Side-chain changes in a nanobody against an Achromobacter phage tail assembly protein

Target, the phage tail assembly protein from Achromobacter: MPKKEIPDELTITLRKTVTLGQGSDAETFTELALREPIVEEVLAFNKESGKDAGDALRKLIAKVSGTPIAVISRIGARDFTTAANYLTSFMGGDEDEAGDEDEETGAGK

Starting nanobody, numbered sequentially along the chain: QVQLQESGGGLVQPGGSLRLSCAASGFTYNIFIMSWVRQAPGEGREWVSSILSFNGFTYYADSVKGRFTIARDNVKNTLYLLMDSLKSDDTAVYYCARSTPFSSRDDPDYWGQGTQVTVSS

In silico complex, binder last:
């Protein structure tokens, strides 16, 4: 039985918090709460990602987190990459999967 | 470090077929677009085809649609371009290129050195 490697939800604590607005109306975002995307969201993402994967990813992250896209555009690149990797893992992406070869943690993958 | 190495170019007669390969290594992102881009003598670069890493969807320029097929072998980490019904207008240096969410298909962050395809009359 393979281990379940994709959690049903992922909460990312932002390394760089984002504040929208000014004065008493300012809202600060400290995390992203991600869920598995539904099929319709995956299909929309796939349709757009061939030309501008970055824009398609920002839209998907905003949708699945309930977070304004303006916030997604201002998070740190490492948090963006973490979010993107989580969401695309539901799409049958890299053969290296959760062990990920990017940090040389998976021998022989 | 990312490395892209094309091979499989050569001389072919009009109407012929050719398969290009691009060996890829050193990727640090799971989410990327692999592309073939060509450059004829004295011309700018022309995007030919792309494939997405995470769902395998493929895209083609109108000039090659129906004649060229892009494919990726995930096990070998190799990108292919199968070219059929070649025409003299397909003569060019063909480059393998990679884009991520921080770059675009039109401005890839890594390129191979290219392989020459010549369709001679």
């Amino acid at each position: 039985m393979p281990k379940k490697e994709i959690p049903d939800e992922l909460t990312i604590t932002l390394r760089k918090t984002v504040t929208l607005g000014q004065g008493s109306d300012a809202e600060t975002f400290t995390e992203l709460a991600l869920r598995e995307p539904i099929v319709e969201e995956v299909l929309a993402f796939n349709k757009e990602s061939g030309k501008d994967a970055g824009d398609a990813l920002r839209k998907l992250i905003a949708k699945v987190s309930g977070t304004p896209i303006a916030v997604i555009s201002r998070i740190g690149a490492r948090d963006f990459t973490t979010a993107a990797n989580y969401l695309t893992s539901f799409m049958g992406g890299d053969e290296d999967e959760a062990g990920d070869e990017d940090e040389e943690t998976g021998a022989g993958k | 470090q990312v490395q892209l190495q094309e091979s499989g170019g050569g001389l072919v007669q009009p109407g012929g077929s050719l398969r290009l390969s691009c060996a890829a290594s050193g990727f640090t992102y799971n989410i990327f677009i692999m592309s073939w881009v060509r450059q004829a003598p004295g011309e700018g670069r022309e995007w030919v085809s792309s494939i997405l890493s995470f769902n395998g969807f493929t895209y083609y320029a109108d000039s090659v649609k129906g004649r060229f097929t892009i494919a990726r072998d995930n096990v070998k980490n190799t990108l292919y371009l199968l070219m059929d019904s070649l025409k003299s207008d397909d003569t060019a240096v063909y480059y393998c290129a990679r884009s991520t969410p921080f770059s675009s298909r039109d401005d890839p962050d890594y390129w191979g050195q290219g392989t020459q395809v010549t369709v001679s009359s």

All structures and binding effects described here were predicted by computation, not measured.

1. The first step applied Thr28Tyr + Pro101Arg to the starting nanobody, the initial parent. Thr28 in CDR1 had no steady contact, while Pro101 in CDR3 rested against target Leu57 and Phe80. The pair was expected to weaken binding greatly and was dropped. The variant could not be placed reliably, possibly because a long, charged arginine suited that hydrophobic patch poorly.

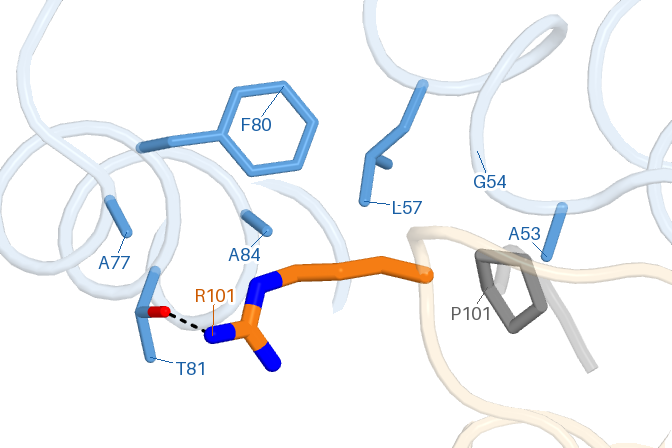
Pro101Arg, with the old side chain in gray, the new one in orange and target residues, including Leu57 and Phe80, in blue. Throughout, dashed lines are the polar contacts of just the one model drawn; the text follows the consensus of the predictions, so the two can differ.

2. Phe57Ser + Arg105Asn replaced a CDR2 ring lying against target Asn46 and a CDR3 arginine grazing target Gly50 and Lys51. In simulations of the complex, this variant was predicted to bind far less favorably than the parent, and it was discarded. No dependable binding geometry emerged, so the loss could not be traced to either change.

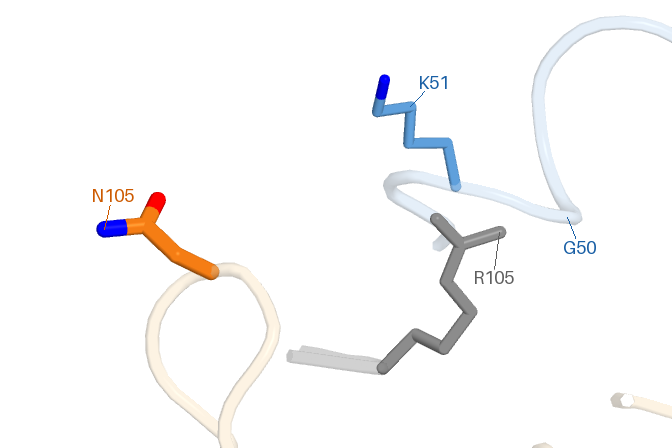
Arg105Asn laid onto the parent's pose, near target Gly50 and Lys51.

3. Ser53Tyr + Phe54Ser altered neighbors in CDR2. Ser53 had only brushed target Gly93, whereas Phe54 sat against target Phe45 and Thr88. The modelled interaction lost strength against the parent, which stayed. The new contacts were uncertain, but a ring at position 53 may have been no substitute for the aromatic packing lost at 54.

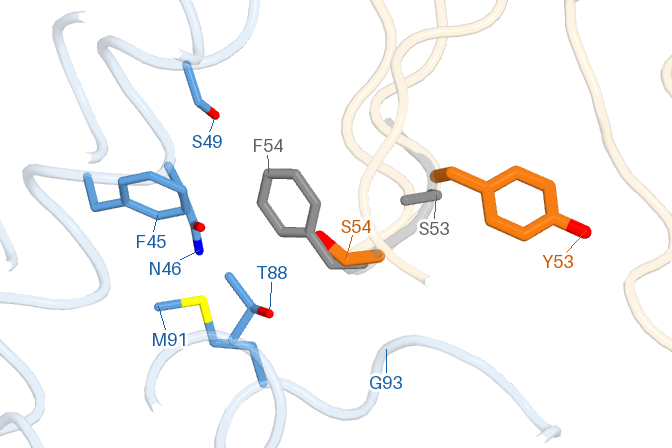
Ser53Tyr + Phe54Ser overlaid on the parent's pose, with target Phe45, Thr88 and Gly93.

4. Leu52Arg + Phe57Asn exchanged two hydrophobic CDR2 residues, which touched target Ser49 and Asn46 respectively. Predicted affinity was greatly diminished versus the parent, and neither change was kept. The model settled on no clear arrangement. Arginine may have crowded the helix around target Ser49, although its effect was not isolated.

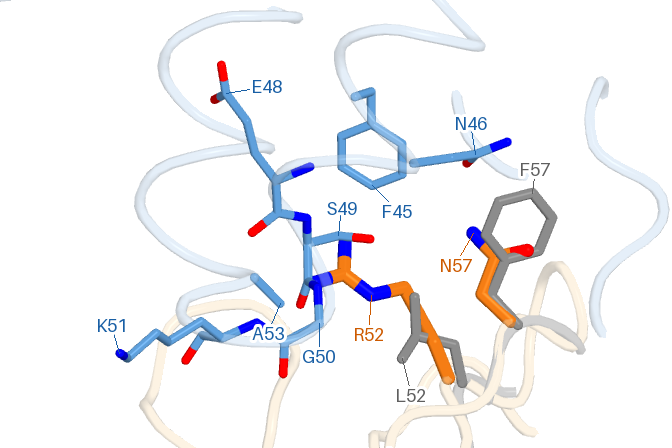
Leu52Arg + Phe57Asn superimposed on the parent's pose, beside target Asn46 and Ser49.

5. Next came Asn30Arg + Asn55Leu. Asn30 in CDR1 lightly touched target Asn85 and Asp102, and Asn55 in CDR2 lay against target Asn46 and hydrogen-bonded to it. Applied to the parent, the pair strongly disfavored predicted binding and was set aside. No trustworthy pose resulted. Leucine's side chain cannot hydrogen-bond, which offered one plausible cause.

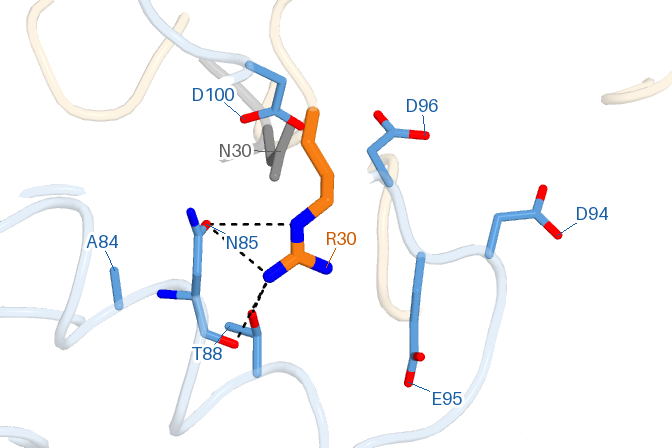
Asn30Arg with target Asn85, Thr88 and the acidic stretch from Asp94 to Asp96.

6. Phe27Leu + Asn55Ser combined a change at a CDR1 position lacking steady target contact with another replacement of the asparagine bonded to target Asn46. In short, the prediction was better binding, and this variant became the parent. Ser55 kept the hydrogen bond, Leu27 made no lasting contact, and the pose shifted. A small polar residue apparently sufficed at 55, but the contacts did not explain the gain or show which change supplied it.

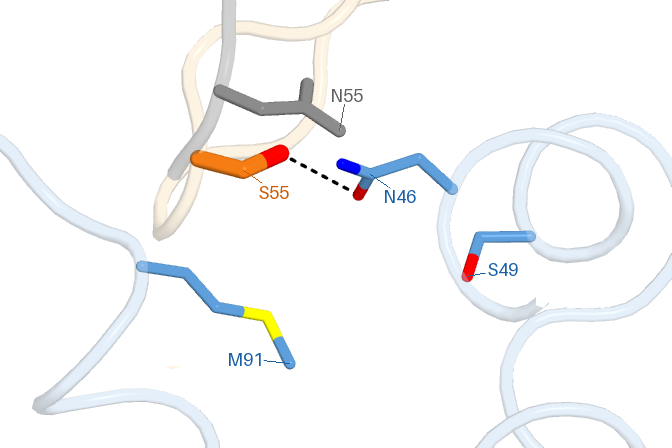
Asn55Ser beside target Asn46, Ser49 and Met91.

7. Ser55Phe + Phe102Ser replaced the serine bonded to target Asn46 and a CDR3 ring seated on target Ala77 and Phe80. These changes were expected to weaken binding severely and were not carried forward. The complex could not be modelled with confidence. Losing a hydrogen bond in one loop, nonpolar packing in the other, or both could have been responsible.

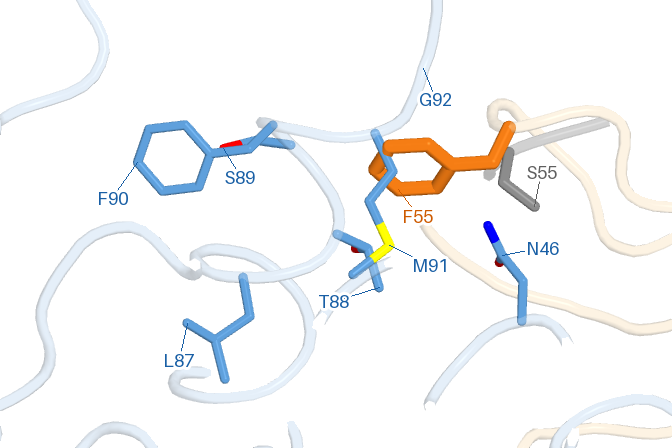
Ser55Phe laid onto the parent's pose, near target Asn46, Thr88 and Met91.

8. Phe57Val alone replaced the CDR2 ring that leaned on target Asn46. In simulations, the variant was predicted to bind more favorably than the parent, and it became the new parent. Val57 only grazed target Asn46, the pose shifted, and binder Ser55 gained contact with target Met91. The ring was evidently dispensable, and a smaller side chain may have let the loop settle better. Serine and asparagine are also smaller, but they are polar and had come with other changes in steps 2 and 4.

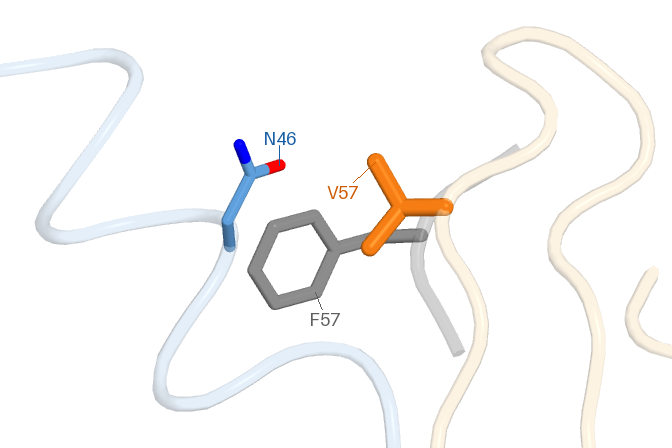
Phe57Val next to target Asn46.

9. Phe102Leu + Ser104Arg both fell in CDR3, where Phe102 now lay against target Phe80 and Ser104 just reached target Lys51. The computed interaction lost much of its strength, so the parent stood. No reliable pose was found. Leucine may have been a poor replacement for ring-to-ring packing, or arginine may have been repelled by the target lysine.

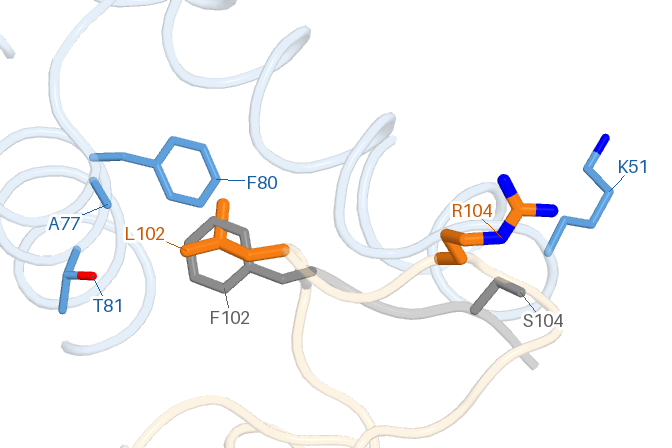
Phe102Leu + Ser104Arg with target Lys51, Ala77 and Phe80.

10. Leu52Phe changed only the CDR2 leucine resting on target Ser49. Predicted affinity fell far below the parent's, and leucine was retained. The variant's placement was uncertain. Since phenylalanine is also hydrophobic, size or shape was the likelier problem, which would also fit the arginine result in step 4.

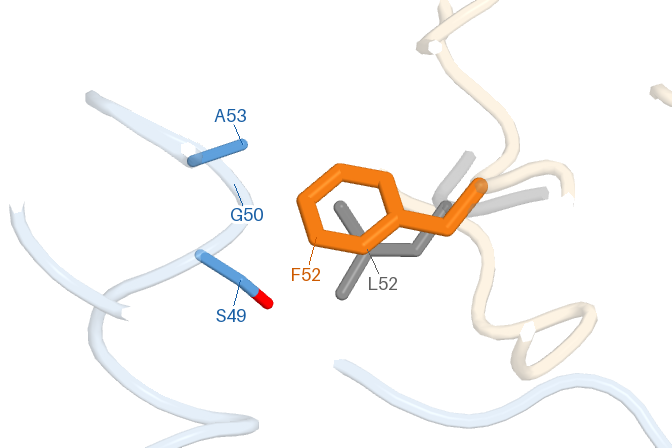
Leu52Phe facing target Ser49, Gly50 and Ala53.

11. Tyr29Ala + Ser55Asn shortened a CDR1 residue and restored the original one at 55. Tyr29 had touched target Thr81 at the start but no longer had a steady partner, and Ser55 now contacted only target Met91. Applied to the parent, the pair was predicted to favor binding and was carried forward. Asn55 hydrogen-bonded to target Asn46 while keeping the Met91 contact, binder Ile31 regained contact with target Thr88, and Ala29 made no steady contact. Asparagine's longer reach may have helped it span both partners, though the alanine could also have contributed.

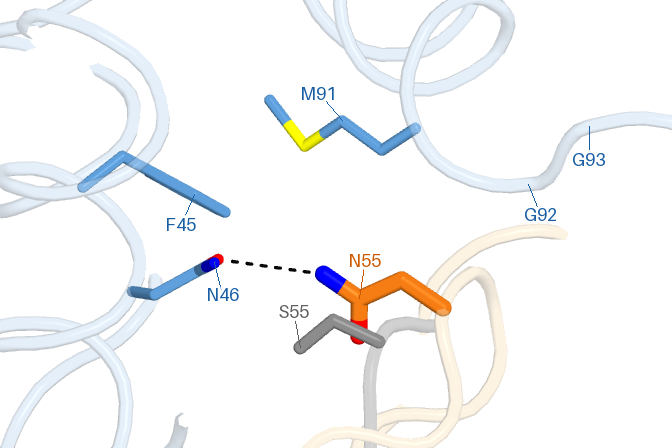
Ser55Asn among target Phe45, Asn46 and Met91.

12. The next step was Tyr59Asp + Arg105Thr. Tyr59 in CDR2 lay along target Asn46, Ser49 and Gly50 and hydrogen-bonded to the Asn46 backbone. Binder Arg105 by now bonded to the backbone of target Gly50 and rested against Lys51 beside it. The prediction, in brief, was much worse binding, and the parent was kept. In a shifted pose, Asp59 and binder Trp47 met target Lys51, binder Val57 met target Asn46, and Thr105 only skimmed target Gly50 and Lys51. These contacts apparently could not replace the backbone bonds and the tyrosine's packing.

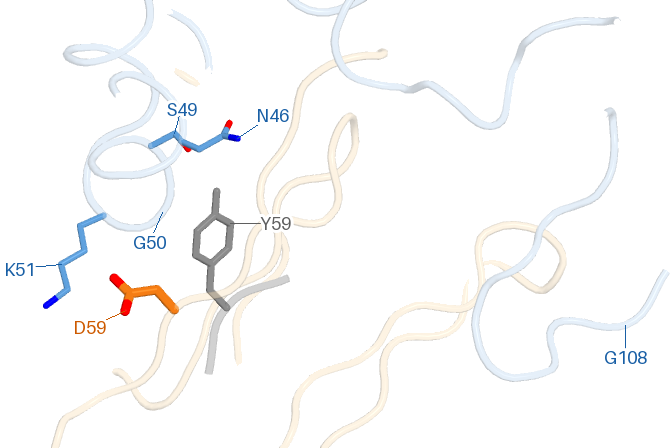
Tyr59Asp with target Asn46, Ser49, Gly50 and Lys51.

13. Asn55Trp replaced the asparagine that bridged target Asn46 and Met91. It was expected to weaken binding sharply and was rejected. The model gave no credible placement. The bulky indole probably could not fit and bond where asparagine and serine had, consistent with the losses in the pairs that put leucine or phenylalanine here.

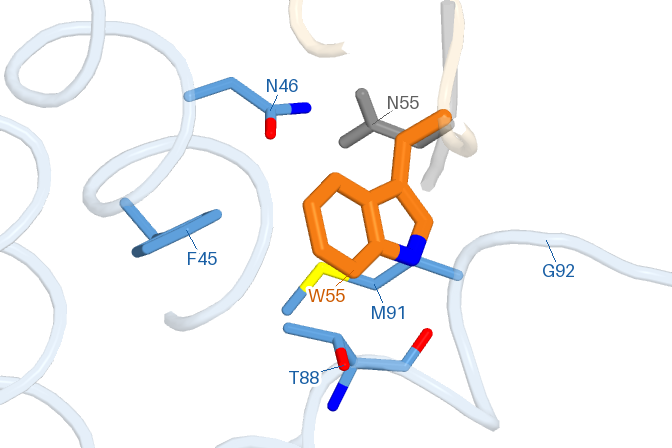
Asn55Trp overlaid on the parent's pose, near target Phe45, Asn46 and Met91.

14. Ile33Leu + Arg105Asn altered the CDR1 residue touching target Ala53 and the arginine engaging target Gly50 and Lys51. The variant was computed to bind far less favorably than the parent and was dropped. The pose moved and Leu33 had no steady contact, while Asn105 hydrogen-bonded to the target backbone at Ser49, Gly50, Lys51 and Ala53 and lay against Lys51 and Asp52. Extra hydrogen bonds thus did not ensure a better design. Isoleucine's branching may have mattered, but neither change was tested alone.

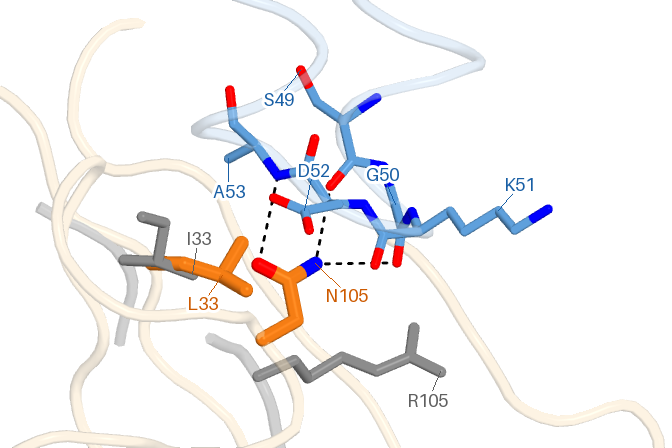
Ile33Leu + Arg105Asn along the target stretch from Ser49 to Ala53.

15. Pro101Gly removed the CDR3 ring that sat against target Leu57 and Phe80. The predicted interaction lost a great deal of strength against the parent, so proline stayed. No well-defined complex emerged. Glycine offers almost no packing surface and loosens the backbone, so proline probably supplied nonpolar contact, loop shape or both.

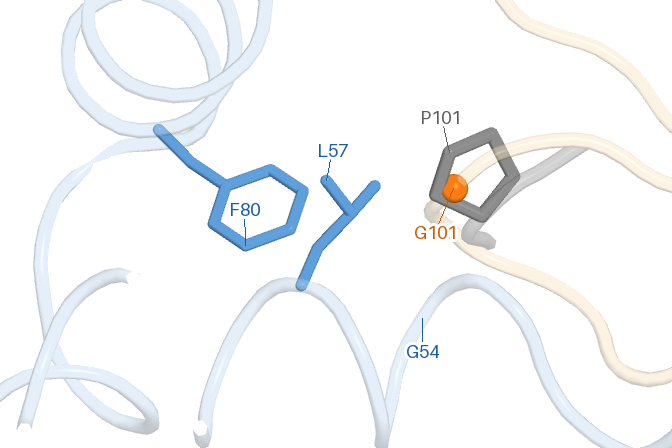
Pro101Gly beside target Gly54, Leu57 and Phe80.

16. Tyr59Asn + Pro101Asn put amides in place of the tyrosine along target Asn46, Ser49 and Gly50 and the proline on target Leu57 and Phe80. Computed affinity was much diminished versus the parent, which remained. The variant's contacts could not be established. Asparagine plausibly lacked the reach needed at 59 and the nonpolar character suited to 101.

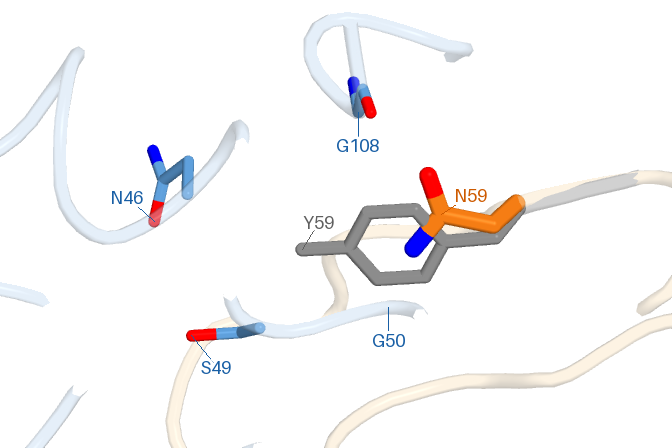
Tyr59Asn superimposed on the parent's pose, with target Asn46, Ser49 and Gly50.

17. Phe54Leu + Tyr59Asn changed two CDR2 aromatics, the first nestled among target Phe45, Thr88 and Met91 and the second bonded to the backbone of target Asn46. Applied to the parent, they heavily disfavored modelled binding and were not kept. The binding geometry was unresolved. Leucine may have filled the ring's space poorly, but losing the tyrosine could equally have explained the result.

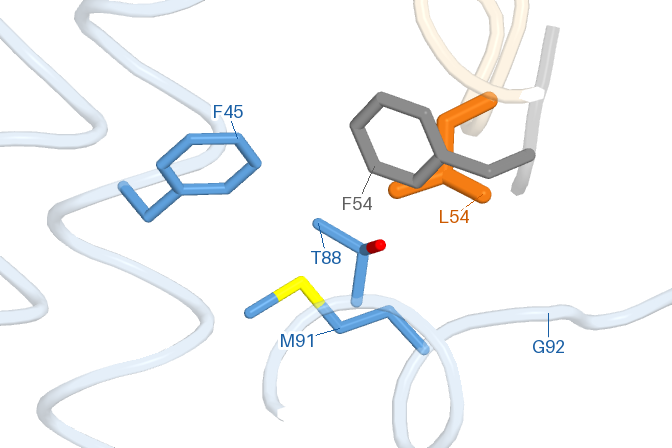
Phe54Leu among target Phe45, Thr88 and Met91.

18. Tyr59Leu + Arg105Glu replaced the residues bonded to the target backbone at Asn46 and Gly50. Put briefly, much worse binding was predicted, and the parent stood. No convincing pose appeared. Neither new side chain normally donates a hydrogen bond, which may have outweighed any attraction between glutamate and target Lys51.

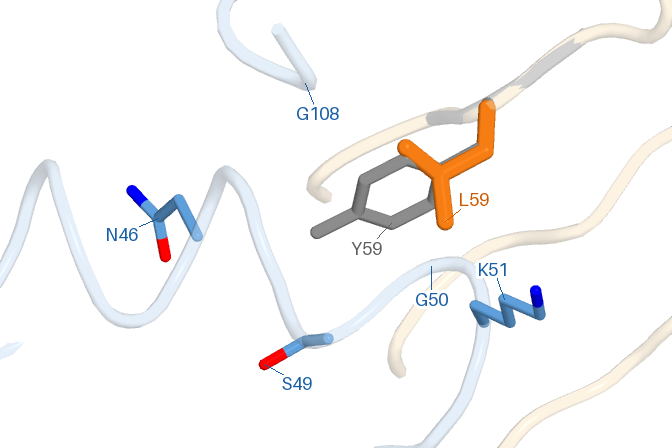
Tyr59Leu laid onto the parent's pose, near target Asn46, Ser49 and Gly50.

The best design was the one from step 11, carrying Phe27Leu + Tyr29Ala + Phe57Val, with position 55 back at asparagine. It was predicted to bind far better than the start, and its interface was modelled with moderate confidence.

Its sequence: QVQLQESGGGLVQPGGSLRLSCAASGLTANIFIMSWVRQAPGEGREWVSSILSFNGVTYYADSVKGRFTIARDNVKNTLYLLMDSLKSDDTAVYYCARSTPFSSRDDPDYWGQGTQVTVSS

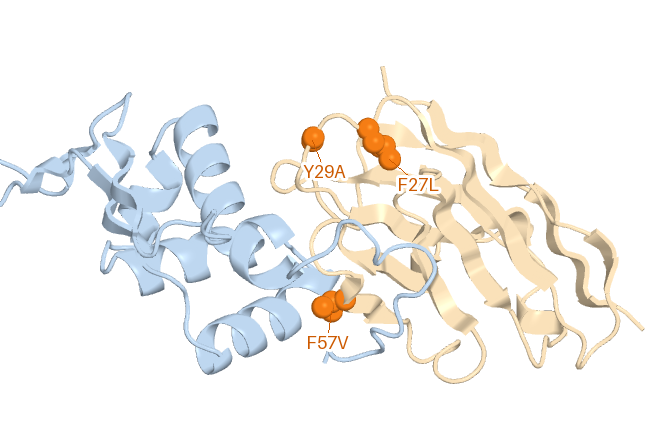
The whole final complex, with the target in pale blue, the binder in pale orange and the Phe27Leu, Tyr29Ala and Phe57Val side chains as orange spheres.

Against this target, the predictions favored closely fitted nonpolar side chains on the helices. In CDR3, that meant proline at 101 against target Leu57 and Phe80, and phenylalanine at 102 against target Ala77 and Phe80. In CDR2, it meant leucine at 52 on target Ser49, and phenylalanine at 54 among target Phe45, Thr88 and Met91. In CDR1, Ile31 covered target Ala84, Asn85 and Thr88, and binder Ile33 met target Ala53.

They also favored hydrogen-bond donors around target Asn46 and Gly50. The binder supplied a small polar residue at 55 for Asn46, tyrosine at 59 for the Asn46 backbone and arginine at 105 for the Gly50 backbone. Single changes supported the preferences at binder positions 52, 55, 57 and 101. Those at 33, 54, 59, 102 and 105 rested on paired changes, and 31 was never varied.

The things to avoid were added bulk at binder positions 52 and 55, replacement of Pro101, and probably loss of the rings at 54, 59 and 102 or the arginine at 105. Every predicted gain included trimming an aromatic residue with little or no target contact, at 27, 29 or 57, although only valine at 57 was predicted to help in a step of its own.